# Mutating a nanobody against acyl carrier protein

Target, acyl carrier protein from Rhodospirillales: MHTLKRLMNVFSTVLEIDDETTIKNLEYNTIPKWDSVGHMQLIAAIETEFDILMETEQIIDMNCFDMACSILGDHGIDNITRK

Starting nanobody, numbered sequentially: QVQLVESGGGLVQAGASLRLSCAASGSSDLLSRSVMGWYRQAPGKQRELVAAILGDGRLTNYADSVKGRFTISRDRAKNMVYLQMNSLKPEDTAVYYCNFDAVLGGERYESWGQGTQVTVSS

Structure prediction before any mutation:
């Protein structure tokens, strides 16, 4: 839950959305704030929060919250699924 | 905090080139973990994106109207961001602003420069 909440807070802060259900269901480029610049901001914020460096493929593939969770798991940040 | 100072604007003829510079100072953690960019605002219009660059240089993004003509770049050692503007057109006339945006510790940090005027005569 701590890791999941941290990721939710990053999405919320960057995309200016407070509702966790909305964040959970968002997809890249389906809202004005998550466009190409918003994506760059989101990547930077996630890398900062979790002290990771995403590979180019991961950056391209991150099109939703669940994919962001999967990417964190690939970087050894495994508590993402806790309540 | 991060402070931004733009320079390099001026009056030029259509077809000319200019290079804008943005000097950034402040926290090195914020500077390395940011998105920086150039925006512009013509009189009576809303501020619009021109180009953005990830703080470590891995990614860039350009407005469609400037692709192929403008190039954003950075010098990490000097904390400089540049906008090389080639093949300038009268419609590029605007005040150009350097922008910094980062999220750290759940807080958003945003800074704008004071702007530099670019005027392109026909």
């Amino acid at each position: 839950m701590h890791t999941l909440k941290r990721l939710m807070n990053v999405f919320s802060t960057v995309l200016e959305i407070d509702d966790e259900t909305t964040i959970k269901n968002l997809e890249y480029n389906t809202i004005p704030k998550w466009d190409s610049v918003g994506h760059m901001q989101l990547i930077a914020a996630i890398e900062t929060e979790f002290d990771i460096l995403m590979e180019t493929e991961q950056i391209i593939d991150m099109n939703c919250f669940d994919m962001a969770c999967s990417i964190l798991g690939d970087h050894g940040i495994d508590n993402i699924t806790r309540k | 905090q991060v402070q931004l100072v733009e320079s390099g604007g001026g009056l030029v003829q259509a077809g000319a080139s200019l290079r804008l510079s943005c000097a950034a100072s402040g926290s090195s953690d914020l500077l390395s973990r940011s998105v920086m960019g150039w925006y512009r605002q013509a009189p009576g219009k809303q501020r619009e994106l021109v180009a953005a660059i990830l703080g470590d240089g891995r990614l860039t993004n350009y407005a469609d109207s400037v692709k192929g003509r403008f190039t954003i770049s950075r010098d990490r050692a000097k904390n400089m961001v540049y906008l090389q503007m080639n093949s300038l057109k009268p419609e590029d006339t605007a005040v150009y602003y350097c922008n910094f945006d980062a999220v750290l510790g759940g807080e958003r940090y945003e800074s704008w420069g004071q702007g530099t005027q670019v005027t392109v005569s026909s």

All structures and binding effects here are computed predictions, not experimental measurements.

## Arg33Ser and Arg108Ser

Do these mutations reduce affinity relative to the starting nanobody, the first parent?

Prediction: Yes, sharply. In the parent, Arg33 forms a salt bridge with target Asp51, while Arg108 pairs with target Glu16 and hydrogen-bonds to target Val14 and Gln41. Serine lacks the reach and charge to replace either arginine, a likely cause, although the candidate cannot be placed reliably. The parent stays until a candidate beats it.

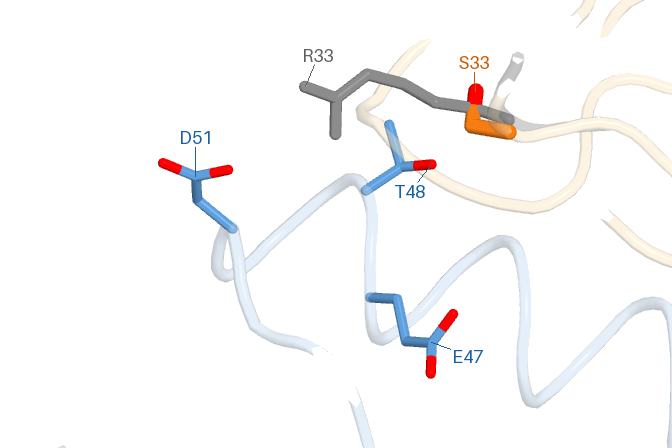
Arg33Ser overlaid on the parent's pose near target Thr48 and Asp51, with the old side chain gray, the new orange and target residues blue. The close-ups each come from a single predicted structure, whose polar contacts are dashed; the description keeps to bonds found in a majority of the models.

## Ala52Ile and Asp101Asn

How does affinity change with this pair?

Prediction: It holds about steady, so neither is kept. Isoleucine retains alanine's contact with target Met40 and also reaches target Val37. Asparagine, similar in shape to aspartate but uncharged, still rests against target Gln41.

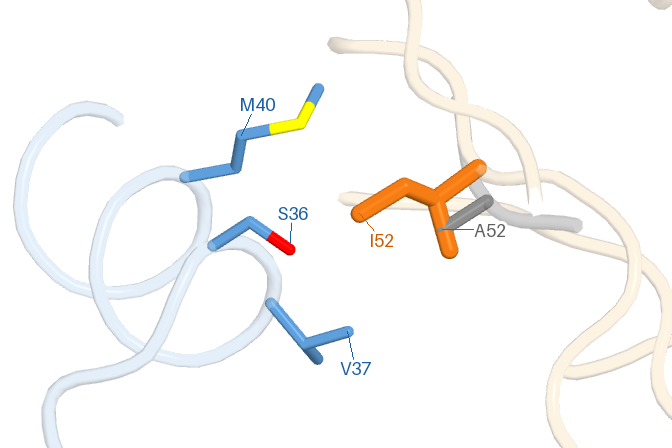
Ala52Ile beside target Ser36, Val37 and Met40.

## Val35Phe and Arg108Leu

Is this candidate affinity-enhancing, affinity-reducing or neutral?

Prediction: Affinity-reducing. Phenylalanine adds target Val37 to valine's partners, target Met40 and Gln41. Leucine, however, loses Arg108's salt bridge and hydrogen bonds and only grazes target Thr13. New hydrogen bonds elsewhere in the binder's CDR3 loop apparently fail to compensate.

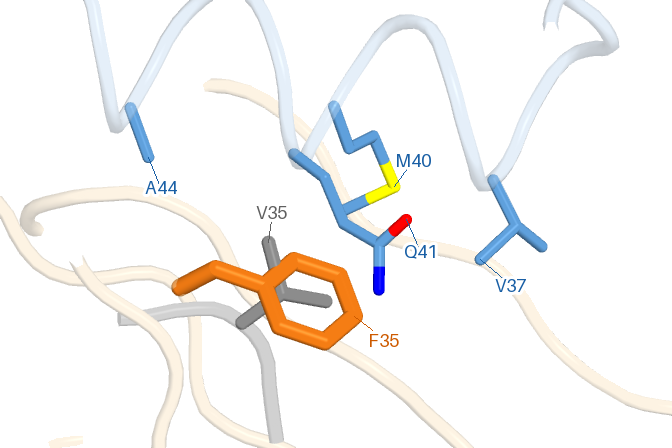
Val35Phe among target Val37, Met40, Gln41 and Ala44.

## Leu59Tyr and Glu110Asn

Does this candidate gain or lose affinity?

Prediction: Neither; affinity is about unchanged, and the parent stays. In CDR2, tyrosine lies against target Met40 as leucine does, while position 110 has no lasting contact either way. Binder Leu54 and Leu104 lose their packing against target Ala44 and Thr48, respectively.

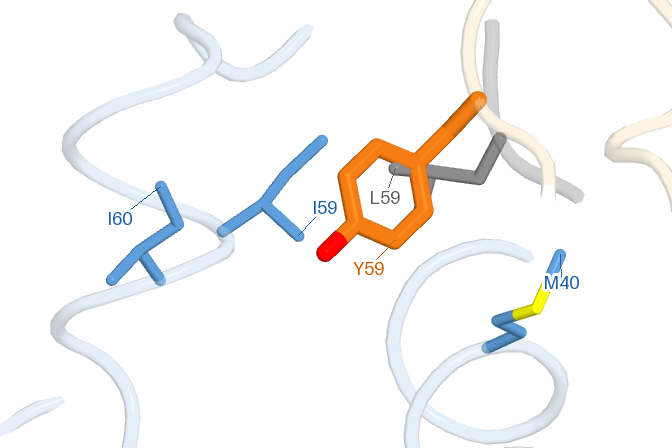
Leu59Tyr near target Met40, Ile59 and Ile60.

## Ala52Ile and Ala102Leu

Does this pair reduce affinity?

Prediction: No, it raises it, and this candidate becomes the parent. Ile52 again spans target Val37 and Met40, a good hydrophobic match, although binder Arg33 loses its salt bridge. Position 102 in CDR3 has no stable target contact before or after. Since Ala52Ile brings no gain alongside Asp101Asn, Leu102 may help indirectly, but the contacts do not show how.

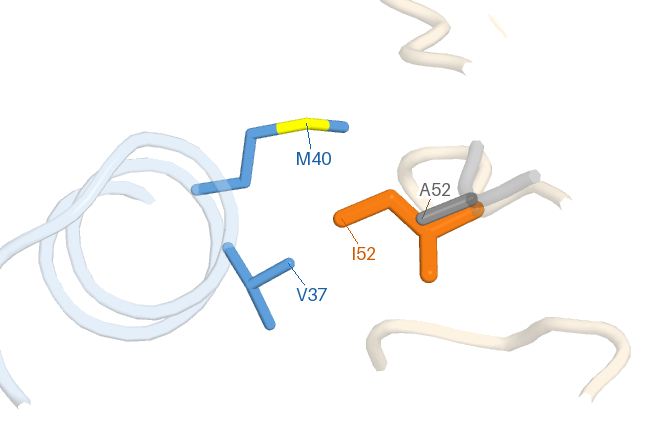
Ala52Ile with target Val37 and Met40.

## Arg58Leu and Asn61Tyr

What happens to affinity with these CDR2 mutations?

Prediction: It falls steeply. Leucine gives up Arg58's salt bridge to target Glu47 and its packing against target Leu53. Tyrosine trades Asn61's hydrogen bond to target Ser36 for packing there and on target Val37, and the binder shifts. The lost charge pair is a plausible cause, though either mutation could contribute.

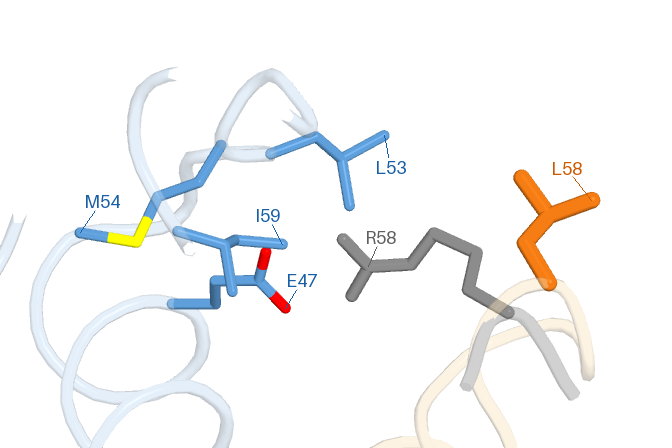
Arg58Leu near target Glu47, Leu53 and Met54.

## Thr60Ala and Asp101Asn

Is this pair affinity-enhancing, affinity-reducing or neutral?

Prediction: Affinity-enhancing, and both are carried forward. Position 60 still just brushes target Met40, and position 101 still meets target Gln41. Binder Asp56 no longer sits close to target Glu47, which may ease repulsion, although binder Asn61 loses its hydrogen bond. Neither mutation can be credited alone.

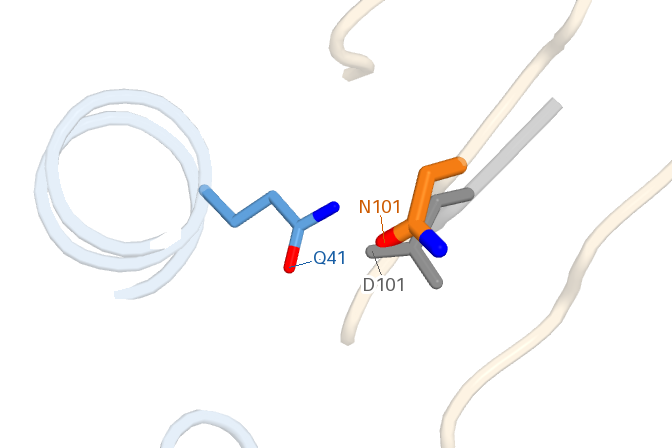
Asp101Asn beside target Gln41.

## Arg58Trp and Leu59Met

Is affinity gained or lost with this pair?

Prediction: Much of it is lost. The parent's Arg58 pairs with target Glu47 and hydrogen-bonds to the backbone of target Met54, while its Leu59 covers target Met40 and Ile59. No dependable pose emerges for the candidate, so blaming tryptophan's bulk and missing charge is an inference.

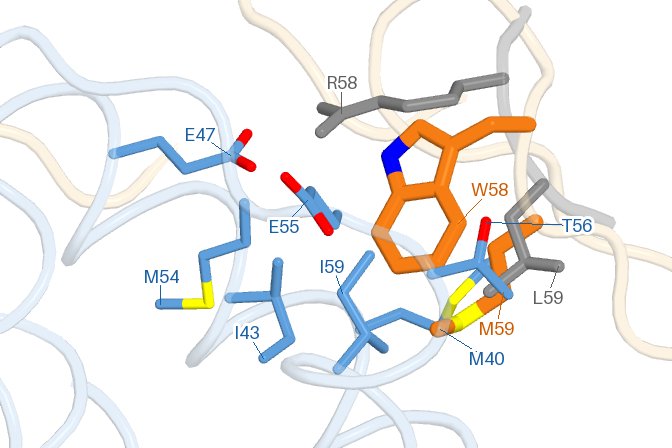
Arg58Trp and Leu59Met overlaid on the parent's pose near target Met40, Glu47, Met54 and Ile59.

## Arg33Ser and Asp56Tyr

Do these mutations weaken binding?

Prediction: Yes, greatly. Serine, like this parent's Arg33, only skims target Ala44 and Thr48. Tyrosine turns aspartate's faint contact with target Leu53 into packing, but binder Leu59 loses target Ile59. These modest changes do not explain so large a drop.

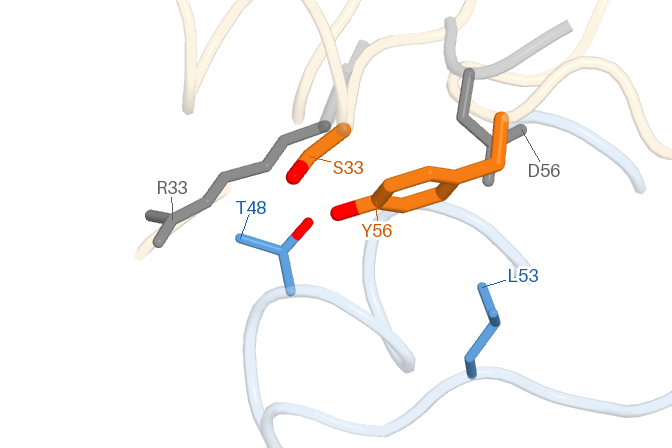
Arg33Ser and Asp56Tyr with target Thr48 and Leu53.

## Ile52Met and Asp56Gly

How does affinity respond to this pair?

Prediction: It falls. Methionine keeps isoleucine's partners, target Val37 and Met40, while glycine drops a light touch on target Leu53. Binder Arg33 regains its salt bridge, but framework Leu49 loses target Val37. Both replacements are more flexible, which might loosen CDR2.

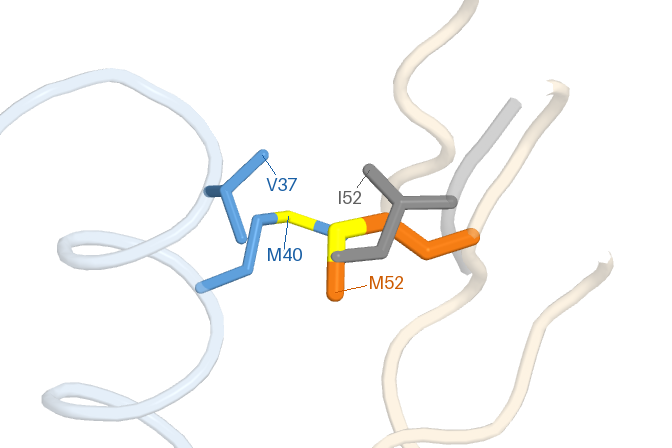
Ile52Met against target Val37 and Met40.

## Ala60Trp and Asn101Glu

Do these mutations enhance affinity, reduce it or leave it alone?

Prediction: They reduce it severely. Despite its size, tryptophan makes only glancing contact with target Met40, as alanine does. Glutamate replaces packing against target Gln41 with a hydrogen bond, and binder Val35 loses target Met40. Added bulk or charge may disturb the central packing.

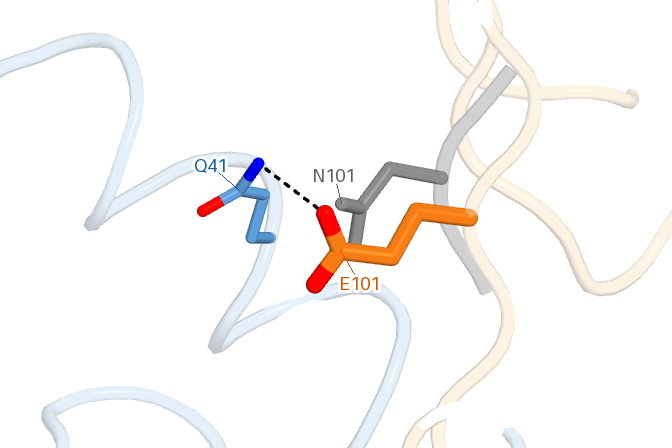
Asn101Glu beside target Gln41.

## Ser34Gly and Leu59Tyr

Does this candidate gain or lose affinity?

Prediction: It gains affinity and becomes the parent. Tyrosine's broad ring keeps leucine's contacts with target Met40 and Ile59 and adds target Thr56. In CDR1, position 34 still grazes target Ala44, but the neighboring Arg33 backbone now hydrogen-bonds to target Thr48. Binder Arg58 loses its bond to target Met54. Leu59Tyr is neutral in its earlier pairing, so the gain may depend on glycine's backbone freedom or on the intervening mutations.

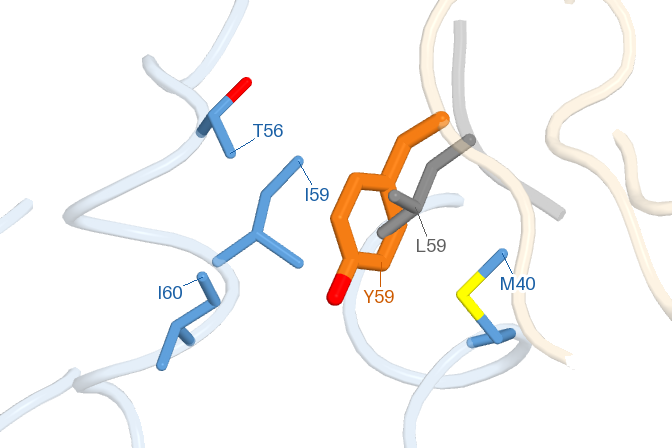
Leu59Tyr among target Met40, Thr56, Ile59 and Ile60.

## Arg58Met and Asn61Ser

Does this pair lower affinity?

Prediction: Yes, by a wide margin. Methionine is long but uncharged, so it cannot reproduce Arg58's salt bridge to target Glu47. The parent's Asn61 hardly reaches target Ser36, which makes position 58 the likelier cause, though the candidate's placement is too uncertain to show contacts.

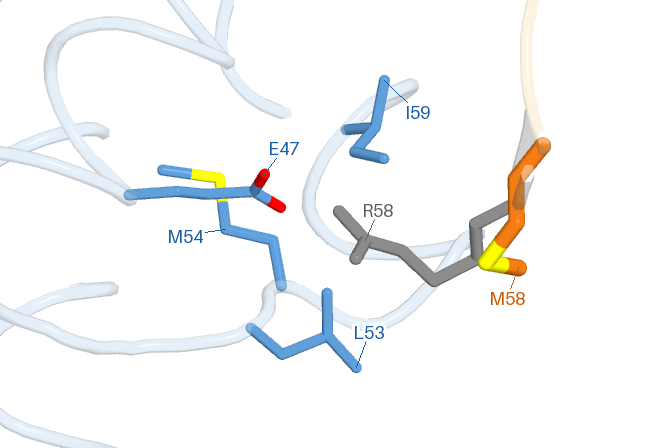
Arg58Met near target Glu47, Leu53 and Met54.

## Gly106Tyr and Glu107Val

What do these CDR3 mutations do to affinity?

Prediction: It stays about level, and neither is kept. Tyrosine settles against target Asn9, whereas glycine only brushes target Thr13. Position 107 keeps its faint contact with that threonine. Extra packing at this edge seems to offer little.

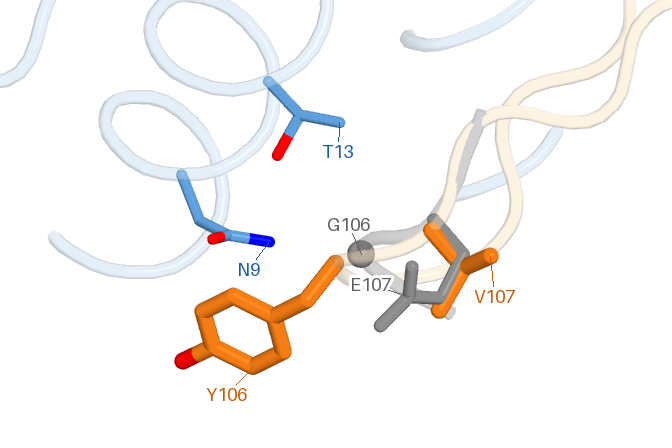
Gly106Tyr and Glu107Val near target Asn9 and Thr13.

## Ile53Leu and Glu107Gly

Is this candidate affinity-enhancing, affinity-reducing or neutral?

Prediction: Affinity-reducing. Binder position 53 loses a marginal contact with target Met40, and position 107 still skims target Thr13. The contacts explain little, and altered loop shape or flexibility is only a possibility.

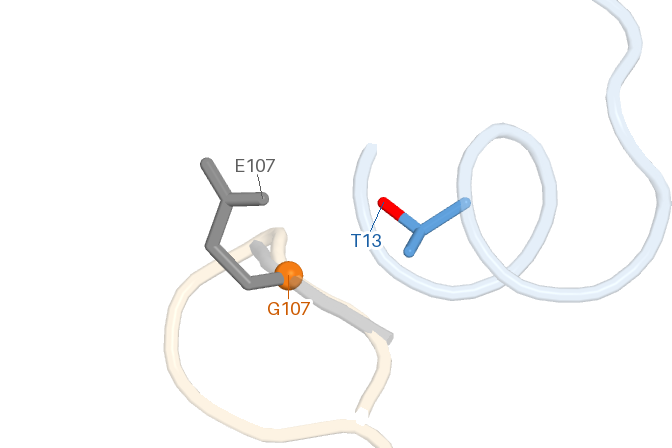
Glu107Gly near target Thr13.

## Gly34Ser and Glu107Asp

Does the binder gain or lose affinity with this pair?

Prediction: It loses affinity. The two positions keep their light contacts with target Ala44 and Thr13, respectively, but the hydrogen bond from binder Arg33's backbone to target Thr48 disappears. This fits the idea that Gly34 helps position CDR1, although the shorter acid at 107 may also matter.

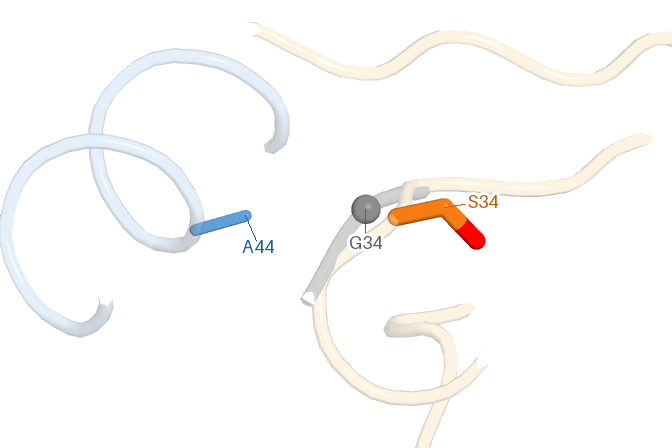
Gly34Ser beside target Ala44.

## Asp56Gly and Tyr59Asn

How does affinity change with these mutations?

Prediction: It falls. Small, polar asparagine keeps target Ile59 but loses target Met40 and Thr56, and glycine no longer brushes target Leu53. Binder Arg33's backbone hydrogen bond also goes, and new CDR3 packing on target Ala44 and Thr48 apparently cannot compensate. Asp56Gly appears in an earlier weaker candidate too, so it may share the blame.

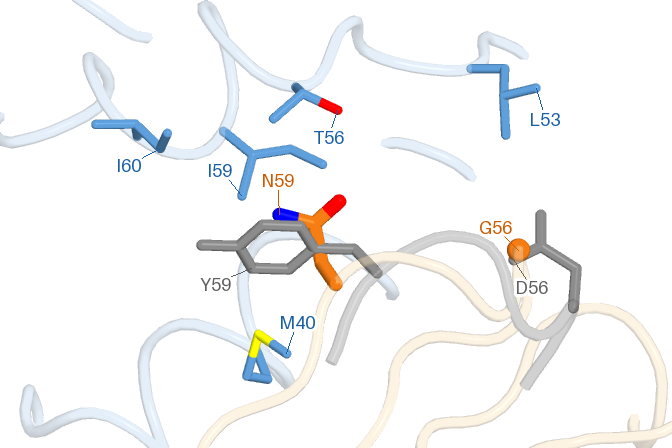
Tyr59Asn and Asp56Gly near target Met40, Leu53, Thr56 and Ile59.

## The resulting design

The best design carries Ser34Gly, Ala52Ile, Leu59Tyr, Thr60Ala, Asp101Asn and Ala102Leu. It is predicted to bind far better than the starting nanobody, with a confidently modelled interface.

Its sequence: QVQLVESGGGLVQAGASLRLSCAASGSSDLLSRGVMGWYRQAPGKQRELVAIILGDGRYANYADSVKGRFTISRDRAKNMVYLQMNSLKPEDTAVYYCNFNLVLGGERYESWGQGTQVTVSS

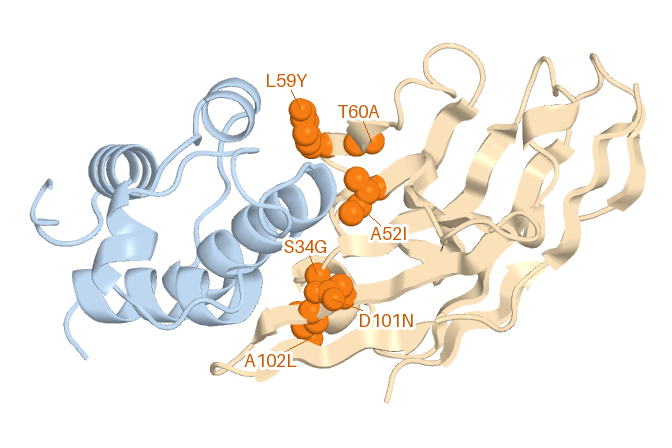
The final complex, with the target pale blue, the binder pale orange and mutated side chains as orange spheres.

## What this target wants from a binder

The predictions favor hydrophobic cover around target Val37 and Met40, supplied by binder Val35, Leu49, Ile52 and Leu54, with Tyr59 extending it to target Thr56 and Ile59. Binder Val103 covers a second patch at target Thr13, Val14 and Ala45.

They also favor long, positive side chains facing the target's acids: binder Arg58 at target Glu47, and binder Arg108 at target Glu16. Every candidate that replaces either of these, or binder Arg33, fares worse, though always with a second mutation present.

Elsewhere in the binder, the favored combination has small residues at 34 and 60, neutral asparagine at 101 and leucine at 102. With the caution that all mutations come in pairs, the predictions argue against removing those arginines, combining bulk at 60 with glutamate at 101, shrinking Tyr59 to asparagine, or placing glycine at 56 or 107.